Designing a minibinder against an RNA-binding S4 domain-containing protein

The binder covers a helix and the neighbouring surface of an RNA-binding S4 domain-containing protein from Alphaproteobacteria, a patch where positively charged side chains lie among hydrophobic and small polar ones.

Target sequence: MRLDKWLWHARFFKTRSLATRYIEKSRCRIDGRVVDKAHATVAPGMVLTFALGPKVRVVRVVALGERRGPAPEARSLYEEIEPR

Starting binder, 69 residues forming three helices: GEEEEGDSPADRRLKAAFMRLIEYQGSLAEIKRIAEALKAEAKKIGSKTARKIYADLEEILADVDDEMQ

Predicted structure:
Amino acid sequence: MRLDKWLWHARFFKTRSLATRYIEKSRCRIDGRVVDKAHATVAPGMVLTFALGPKVRVVRVVALGERRGPAPEARSLYEEIEPR
Amino acid sequence: GEEEEGDSPADRRLKAAFMRLIEYQGSLAEIKRIAEALKAEAKKIGSKTARKIYADLEEILADVDDEMQ
């Protein structure tokens, strides 16, 4: 699944274009590698790192989701990993 | 200023505000108000950096309008 779509499914961004613009700023990592392409592939088991304001979020992808559902469904798509 | 020669103070402020908008976790209505204000500011600056952000804000506003239906 595209990274921008997954971030939108997981409700890290209110719109897909917000996710797209964020990724293009090279502020995301997938499995430790910086990505700048909104179409980068996301799959279950991958670890994403990204900053939302003062917080650095580290999440493991649990599922891709068939849709952008309500917040509880979105929360089921990932698990938070505590930054060290 | 020109993009290839680095950012002006106005460009840096606009970029910072744009990054805050991208990361904003509030309502779509608030995102729309902020995006419209930033679009107006980008138009006043008129630099290469500001014109890119203006275009990005137009795409964001189109998506926001679609989501608010």
């Amino acid at each position: 699944m595209r990274l921008d779509k997954w971030l939108w499914h997981a409700r890290f961004f209110k719109t897909r274009s917000l996710a797209t613009r964020y990724i293009e700023k090279s502020r995301c990592r997938i499995d430790g590698r910086v990505v700048d392409k909104a179409h980068a592939t996301v799959a279950p088991g991958m670890v994403l790192t990204f900053a939302l304001g003062p917080k650095v979020r580290v999440v493991r992808v649990v599922a891709l989701g068939e849709r952008r559902g309500p917040a509880p469904e979105a929360r089921s798509l990932y698990e938070e990993i505590e930054p060290r | 200023g020109e993009e290839e020669e680095g950012d002006s103070p106005a460009d840096r402020r606009l970029k910072a505000a744009f990054m805050r908008l991208i990361e904003y976790q509030g309502s779509l209505a608030e995102i729309k108000r902020i995006a419209e204000a930033l679009k107006a500011e980008a138009k006043k600056i008129g630099s290469k950096t500001a014109r890119k952000i203006y275009a990005d804000l137009e795409e964001i506003l189109a998506d926001v309008d679609d989501e608010m239906q």

All structures and binding outcomes here are predicted by computer, and none is measured. Each variant is made from, and compared with, the best design so far, called the parent sequence. Mutations always refer to the binder.

Variant 1. What does p.Glu23Ile + p.Ala62Arg, in helices 1 and 3, do? Prediction: The variant is a far better predicted binder and becomes the parent sequence. Binder Glu23 lies against target Tyr22, forms a salt bridge with Arg27 and hydrogen bonds to the Gly53 backbone. Isoleucine keeps only the tyrosine contact, while binder Glu59 gains one with target Ser17. Position 62 has no lasting contact before or after. A hydrophobic side chain may suit the aromatic ring better than a carboxylate does, although neither mutation is tested alone.

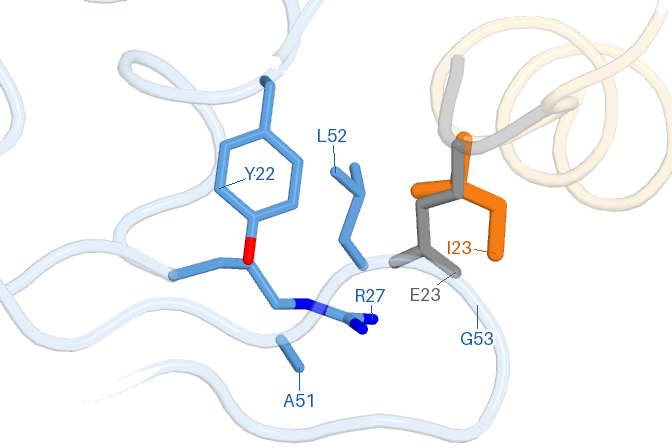
The p.Glu23Ile site with target Tyr22, Arg27, Leu52 and Gly53, showing the old side chain in gray, the new one in orange and target residues in blue. Each close-up shows one of several predicted models, with close polar atoms joined by dashes; the text goes by what most predictions agree on, which may be fewer bonds.

Variant 2. How does p.Leu28Glu + p.Asp56Glu, in helices 2 and 3, fare? Prediction: The predicted effect is strongly negative, and the parent sequence stays. There, binder Leu28 rests against target Lys14, and binder Asp56 forms a salt bridge with target Arg21. The variant cannot be placed reliably on the target. Leucine may suit the lysine's hydrocarbon stem better than glutamate does, or the longer acid at 56 may fit the arginine poorly.

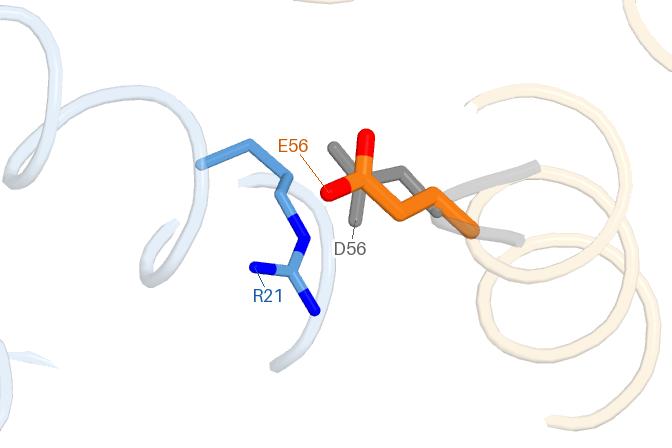
The p.Asp56Glu site with target Arg21.

Variant 3. What follows from p.Gln25Ser + p.Asp63Leu, in a loop and helix 3? Prediction: This is a much poorer predicted binder and is set aside. In the parent sequence, Gln25 touches target Leu52 and makes a backbone hydrogen bond to Lys14. Binder Asp63 meets target Thr15 and hydrogen bonds to the backbone and side chain of Ser17. No dependable complex emerges for the variant. Leucine's side chain cannot accept those bonds, a plausible cause, though shortening residue 25 may contribute.

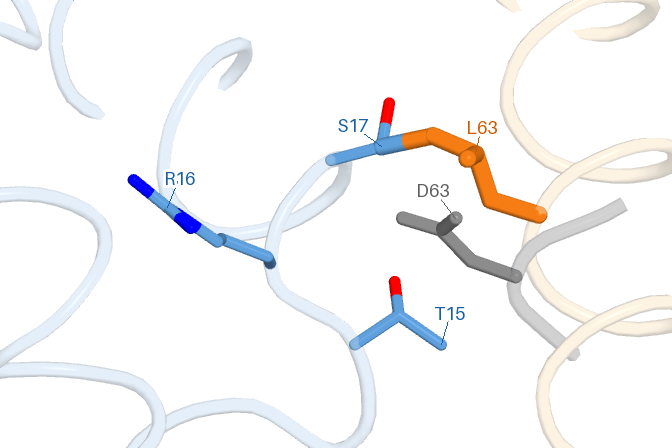
The p.Asp63Leu site with target Thr15, Arg16 and Ser17.

Variant 4. What happens with p.Ala29Glu + p.Tyr54Glu, in helices 2 and 3? Prediction: The predicted effect is positive, and both mutations join the parent sequence. Neither position makes steady contact with the target in either design, so contacts do not explain the gain. Added negative charge might complement the target's basic surface from a distance.

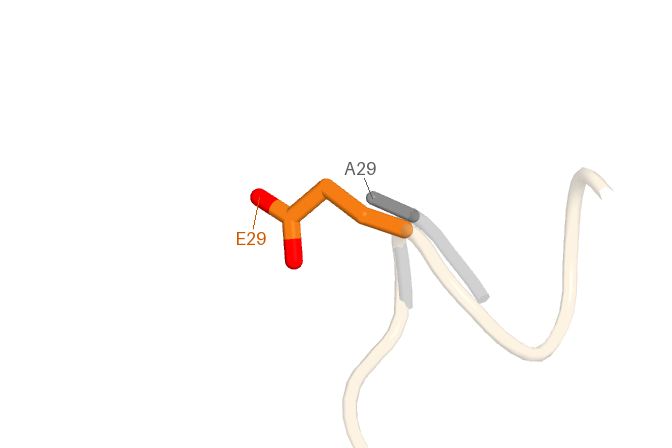
The p.Ala29Glu site, with no target residue near enough to draw.

Variant 5. How does p.Phe18Leu + p.Ile22Ser, both in helix 1, compare? Prediction: It is a far poorer predicted binder and is dropped. Leucine at 18 still touches target Arg21, as phenylalanine does. Binder Ile22 sits against target Arg21 and Tyr22, whereas serine meets only target Leu18. Binder Met19 gains a contact with target Lys25. A small polar residue at 22 probably leaves the target helix poorly covered, but losing the ring at 18 may also matter.

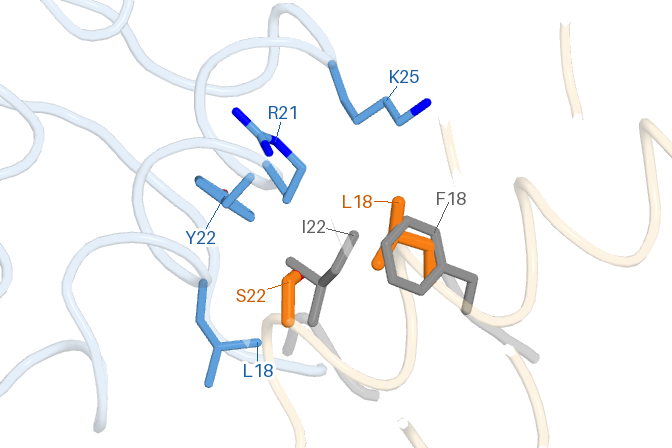
The p.Phe18Leu + p.Ile22Ser sites with target Leu18, Arg21, Tyr22 and Lys25.

Variant 6. What comes of p.Gly6His + p.Glu36Leu + p.Val64Ala, in a loop, helix 2 and helix 3? Prediction: The predicted effect is roughly neutral, so the parent sequence is retained. Positions 6 and 36 have no regular partner on the target, and either side chain at 64 only grazes target Thr15. Binder Met19 picks up target Lys25 without evident benefit. The result fits changes at or beyond the rim of the interface.

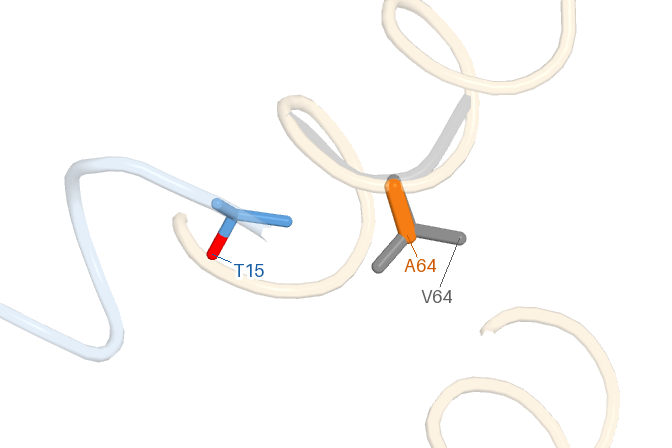
The p.Val64Ala site with target Thr15.

Variant 7. What does p.Ile22Gln + p.Ile23Tyr do in helix 1? Prediction: A much poorer predicted binder results, and neither mutation is kept. Glutamine at 22 retains target Arg21 but loses Tyr22. Binder Ile23, which by now touches target Tyr22 and Leu52, gives way to a tyrosine lying against Leu52 and Gly53. The backbone hydrogen bond between binder Gly26 and target Lys14 also disappears. Both mutated positions leave the target's tyrosine ring, suggesting that the isoleucines cover it better.

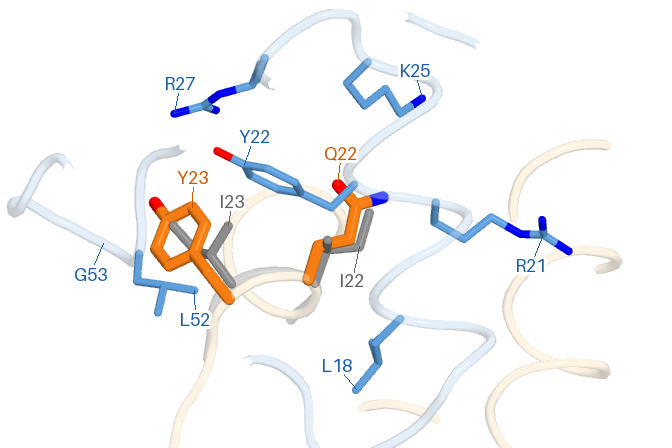
The p.Ile22Gln + p.Ile23Tyr sites with target Arg21, Tyr22, Leu52 and Gly53.

Variant 8. What is the effect of p.Ile23Gly + p.Glu36Arg, in helices 1 and 2? Prediction: The predicted effect is strongly negative, leaving the parent sequence unchanged. Where isoleucine nestles against target Tyr22 and Leu52, glycine merely brushes them and Gly53. Binder Met19 trades target Tyr22 for Lys25, and binder Ile22 gains target Leu18. Position 36 stays off the interface. Lost hydrophobic bulk and a more flexible helix are likely causes, though the charge reversal could add to them.

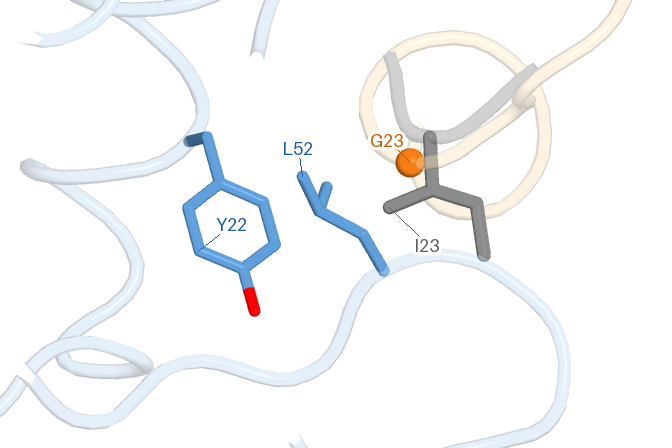
The p.Ile23Gly site with target Tyr22 and Leu52.

Variant 9. How does p.Ile22Met + p.Ile23Ala, again in helix 1, turn out? Prediction: This variant is a far poorer predicted binder and is discarded. Together, the original isoleucines cover target Arg21, Tyr22 and Leu52; with their replacements, the binder's position is too uncertain to assign contacts. Flexible methionine and small alanine are both nonpolar, so size and shape appear to matter as well as hydrophobicity.

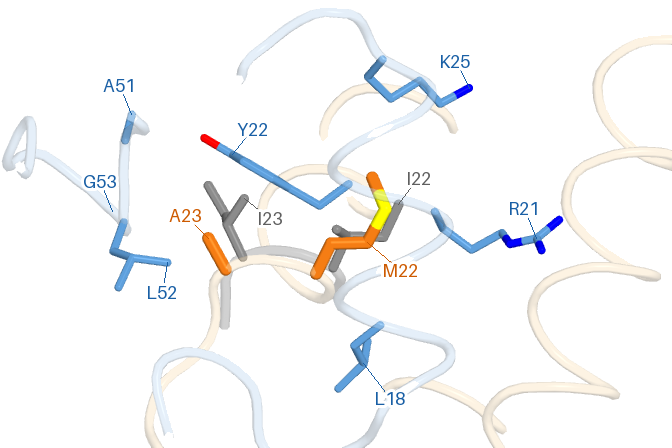
The p.Ile22Met + p.Ile23Ala sites with target Leu18, Arg21, Tyr22 and Leu52.

Variant 10. What follows from p.Glu4His + p.Glu36Leu + p.Glu41Arg, in the opening loop and helix 2? Prediction: It is a better predicted binder and becomes the parent sequence. None of these positions holds a target contact before or after, so the interface offers no explanation. Leu36 also appears in the neutral variant 6, but no mutation is isolated. Removing acids here cautions against reading variant 4 as a general preference for negative charge.

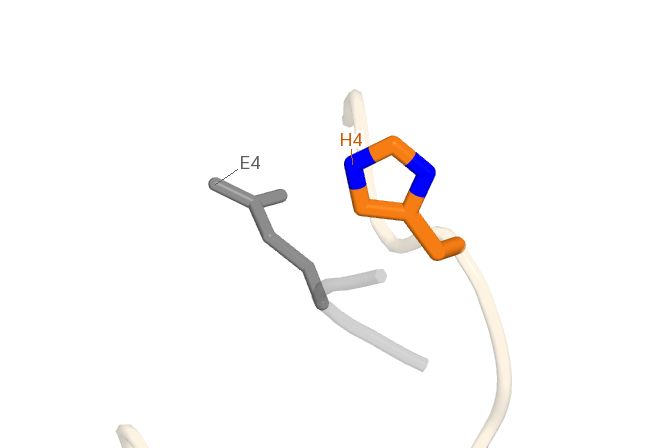
The p.Glu4His site, with the old binder laid onto the new pose and no target residue near enough to draw.

Variant 11. What happens with p.Ile22Tyr + p.Glu59Thr, in helices 1 and 3? Prediction: The predicted effect is large and negative, and the variant is not adopted. In the parent sequence, Ile22 meets target Arg21 and Tyr22, while binder Glu59 touches target Ser17 and forms a salt bridge with Arg21. The variant has no trustworthy bound arrangement. A bulky ring at 22 may crowd the target helix, and short, neutral threonine cannot replace the salt bridge.

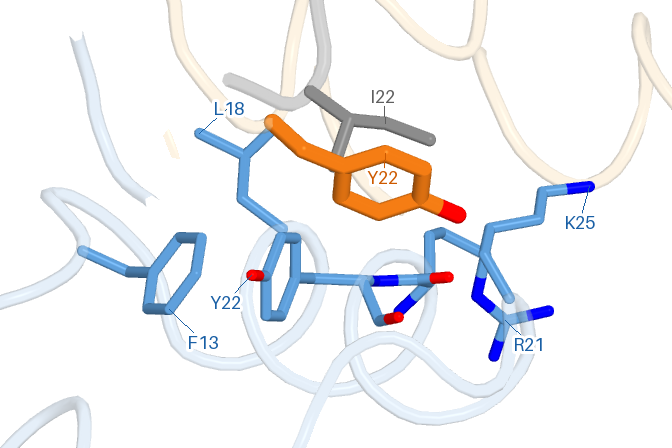
The p.Ile22Tyr site, with the variant laid onto the earlier design's pose beside target Phe13, Leu18, Arg21 and Tyr22.

Variant 12. How does p.Phe18Leu + p.Met68Glu, in helices 1 and 3, fare? Prediction: It is a much poorer predicted binder, so the parent sequence stands. Binder Phe18 lies against target Arg21, a contact that leucine fails to hold this time. Neither residue at 68 engages the target. An aromatic ring can interact favorably with arginine's flat, charged end, making its loss the likelier cause.

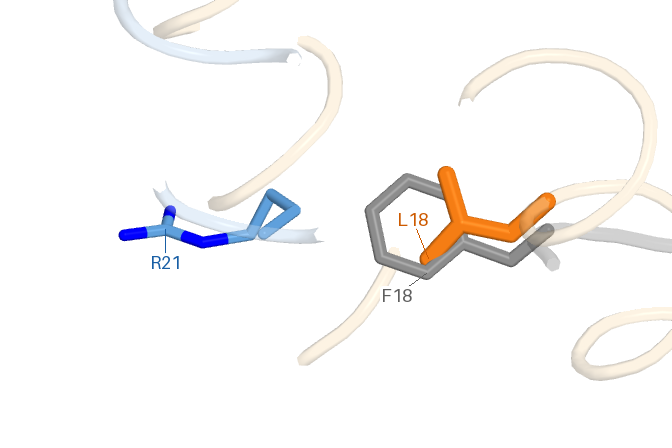
The p.Phe18Leu site with target Arg21.

Variant 13. What about p.Phe18Leu + p.Arg41Glu, in helices 1 and 2? Prediction: The predicted effect is strongly negative, and both mutations are left behind. Leucine at 18 again loses target Arg21, while position 41, back to its starting glutamate, remains out of contact. Every variant carrying p.Phe18Leu fares far worse, which points to a need for the ring, although another mutation always accompanies it.

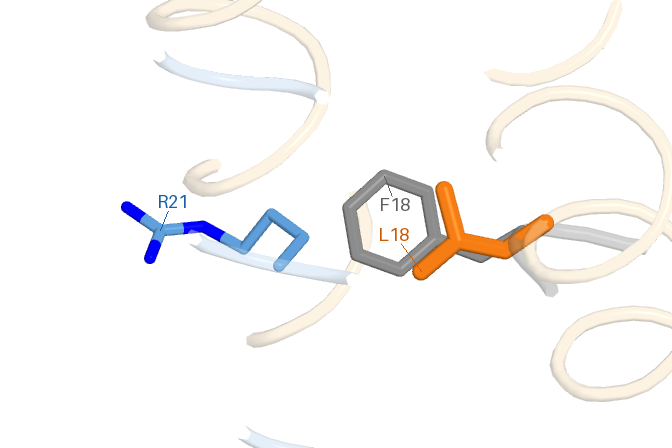
Target Arg21 and the p.Phe18Leu site in this variant.

Variant 14. What does p.Asp63Gln + p.Glu67Asp do in helix 3? Prediction: The result is a far poorer predicted binder, which is not kept. In the parent sequence, Asp63 touches target Thr15 and hydrogen bonds to Ser17. Binder Glu67 rests against target Trp8, hydrogen bonds to it and forms a salt bridge with target Arg68. The variant's placement is unreliable. Longer, neutral glutamine may fit the serine site poorly, and aspartate at 67 may fall short of its partners.

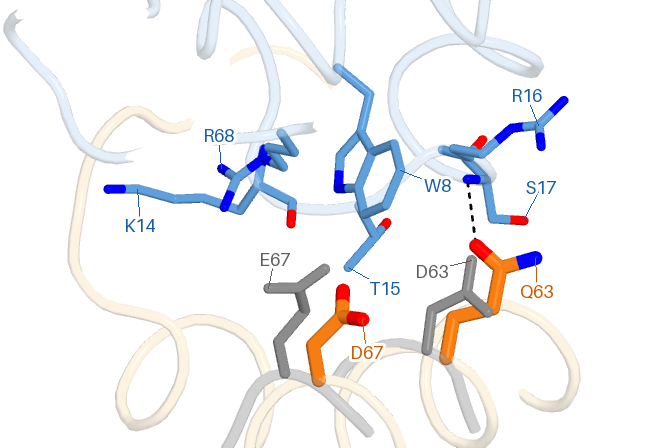
The p.Asp63Gln + p.Glu67Asp sites with target Trp8, Thr15, Ser17 and Arg68.

Variant 15. What comes of p.Leu28Pro + p.Glu59Asp, in helices 2 and 3? Prediction: The predicted effect is strongly negative, and the parent sequence remains. Proline loses leucine's contact with target Lys14. Aspartate at 59 only skims target Ser17 and lacks glutamate's salt bridge to Arg21. Elsewhere, binder Ile31 loses target Leu18, and binder Glu67 no longer rests against target Trp8. Proline may disturb helix 2, compounding the shorter acid's limited reach.

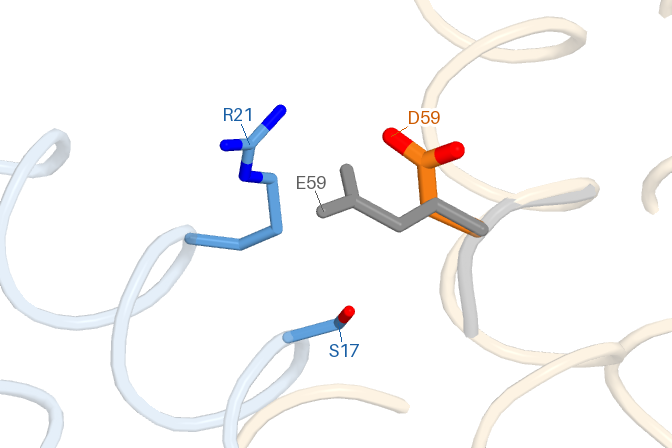
The p.Glu59Asp site with target Ser17 and Arg21.

Variant 16. How does p.Ile23Met + p.Glu59Asp, in helices 1 and 3, compare? Prediction: It is a poorer predicted binder and is not carried forward. Methionine at 23 keeps target Tyr22 but loses Leu52, and binder Met19 leaves Tyr22. Aspartate at 59 makes only glancing contact with target Ser17 and Arg21, again without the salt bridge. Retaining hydrophobicity and charge seems insufficient when shape and length change.

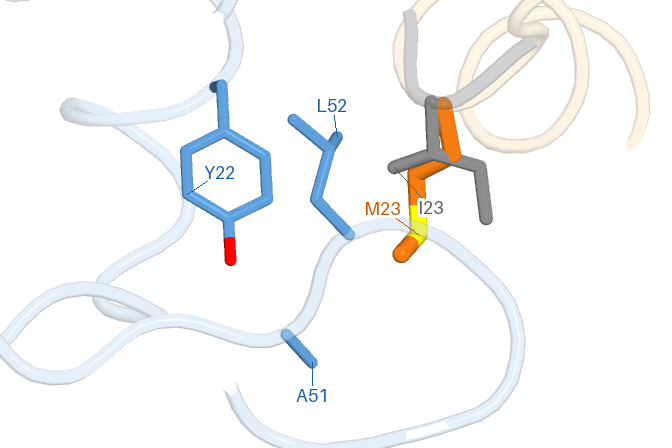
The p.Ile23Met site with target Tyr22, Ala51 and Leu52.

The best design overall is variant 10, a far better predicted binder than the start, with a confidently modelled interface. It carries p.Glu4His + p.Glu23Ile + p.Ala29Glu + p.Glu36Leu + p.Glu41Arg + p.Tyr54Glu + p.Ala62Arg.

Final sequence: GEEHEGDSPADRRLKAAFMRLIIYQGSLEEIKRIALALKARAKKIGSKTARKIEADLEEILRDVDDEMQ

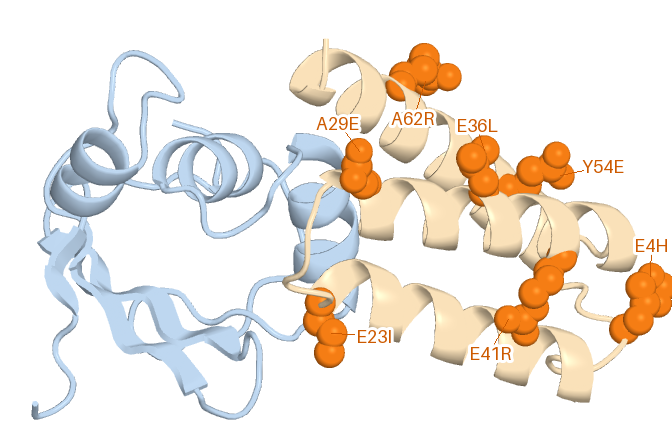
The whole final complex, with the target in pale blue, the binder in pale orange and side chains that differ from the start as orange spheres.

Against this target, the predictions favor a hydrophobic face on binder helix 1: an aromatic ring at 18 against target Arg21, and isoleucines at 22 and 23 covering target Arg21, Tyr22 and Leu52, with binder Met19 alongside. In helix 2, Leu28 and Ile31 extend the nonpolar cover to target Lys14 and Leu18.

On helix 3, they favor acids of particular lengths: Asp56 and Glu59 for target Arg21, Asp63 for target Ser17, and Glu67 for target Trp8 and Arg68. Mutations away from the interface can help, but follow no clear rule. Because all mutations come in combinations, preferences at single positions remain inferences. With that limit, the predictions favor designs that avoid removing the ring at 18, reshaping the isoleucine pair or making it polar, placing glutamate or proline at 28, and resizing or neutralizing the interface acids of helix 3.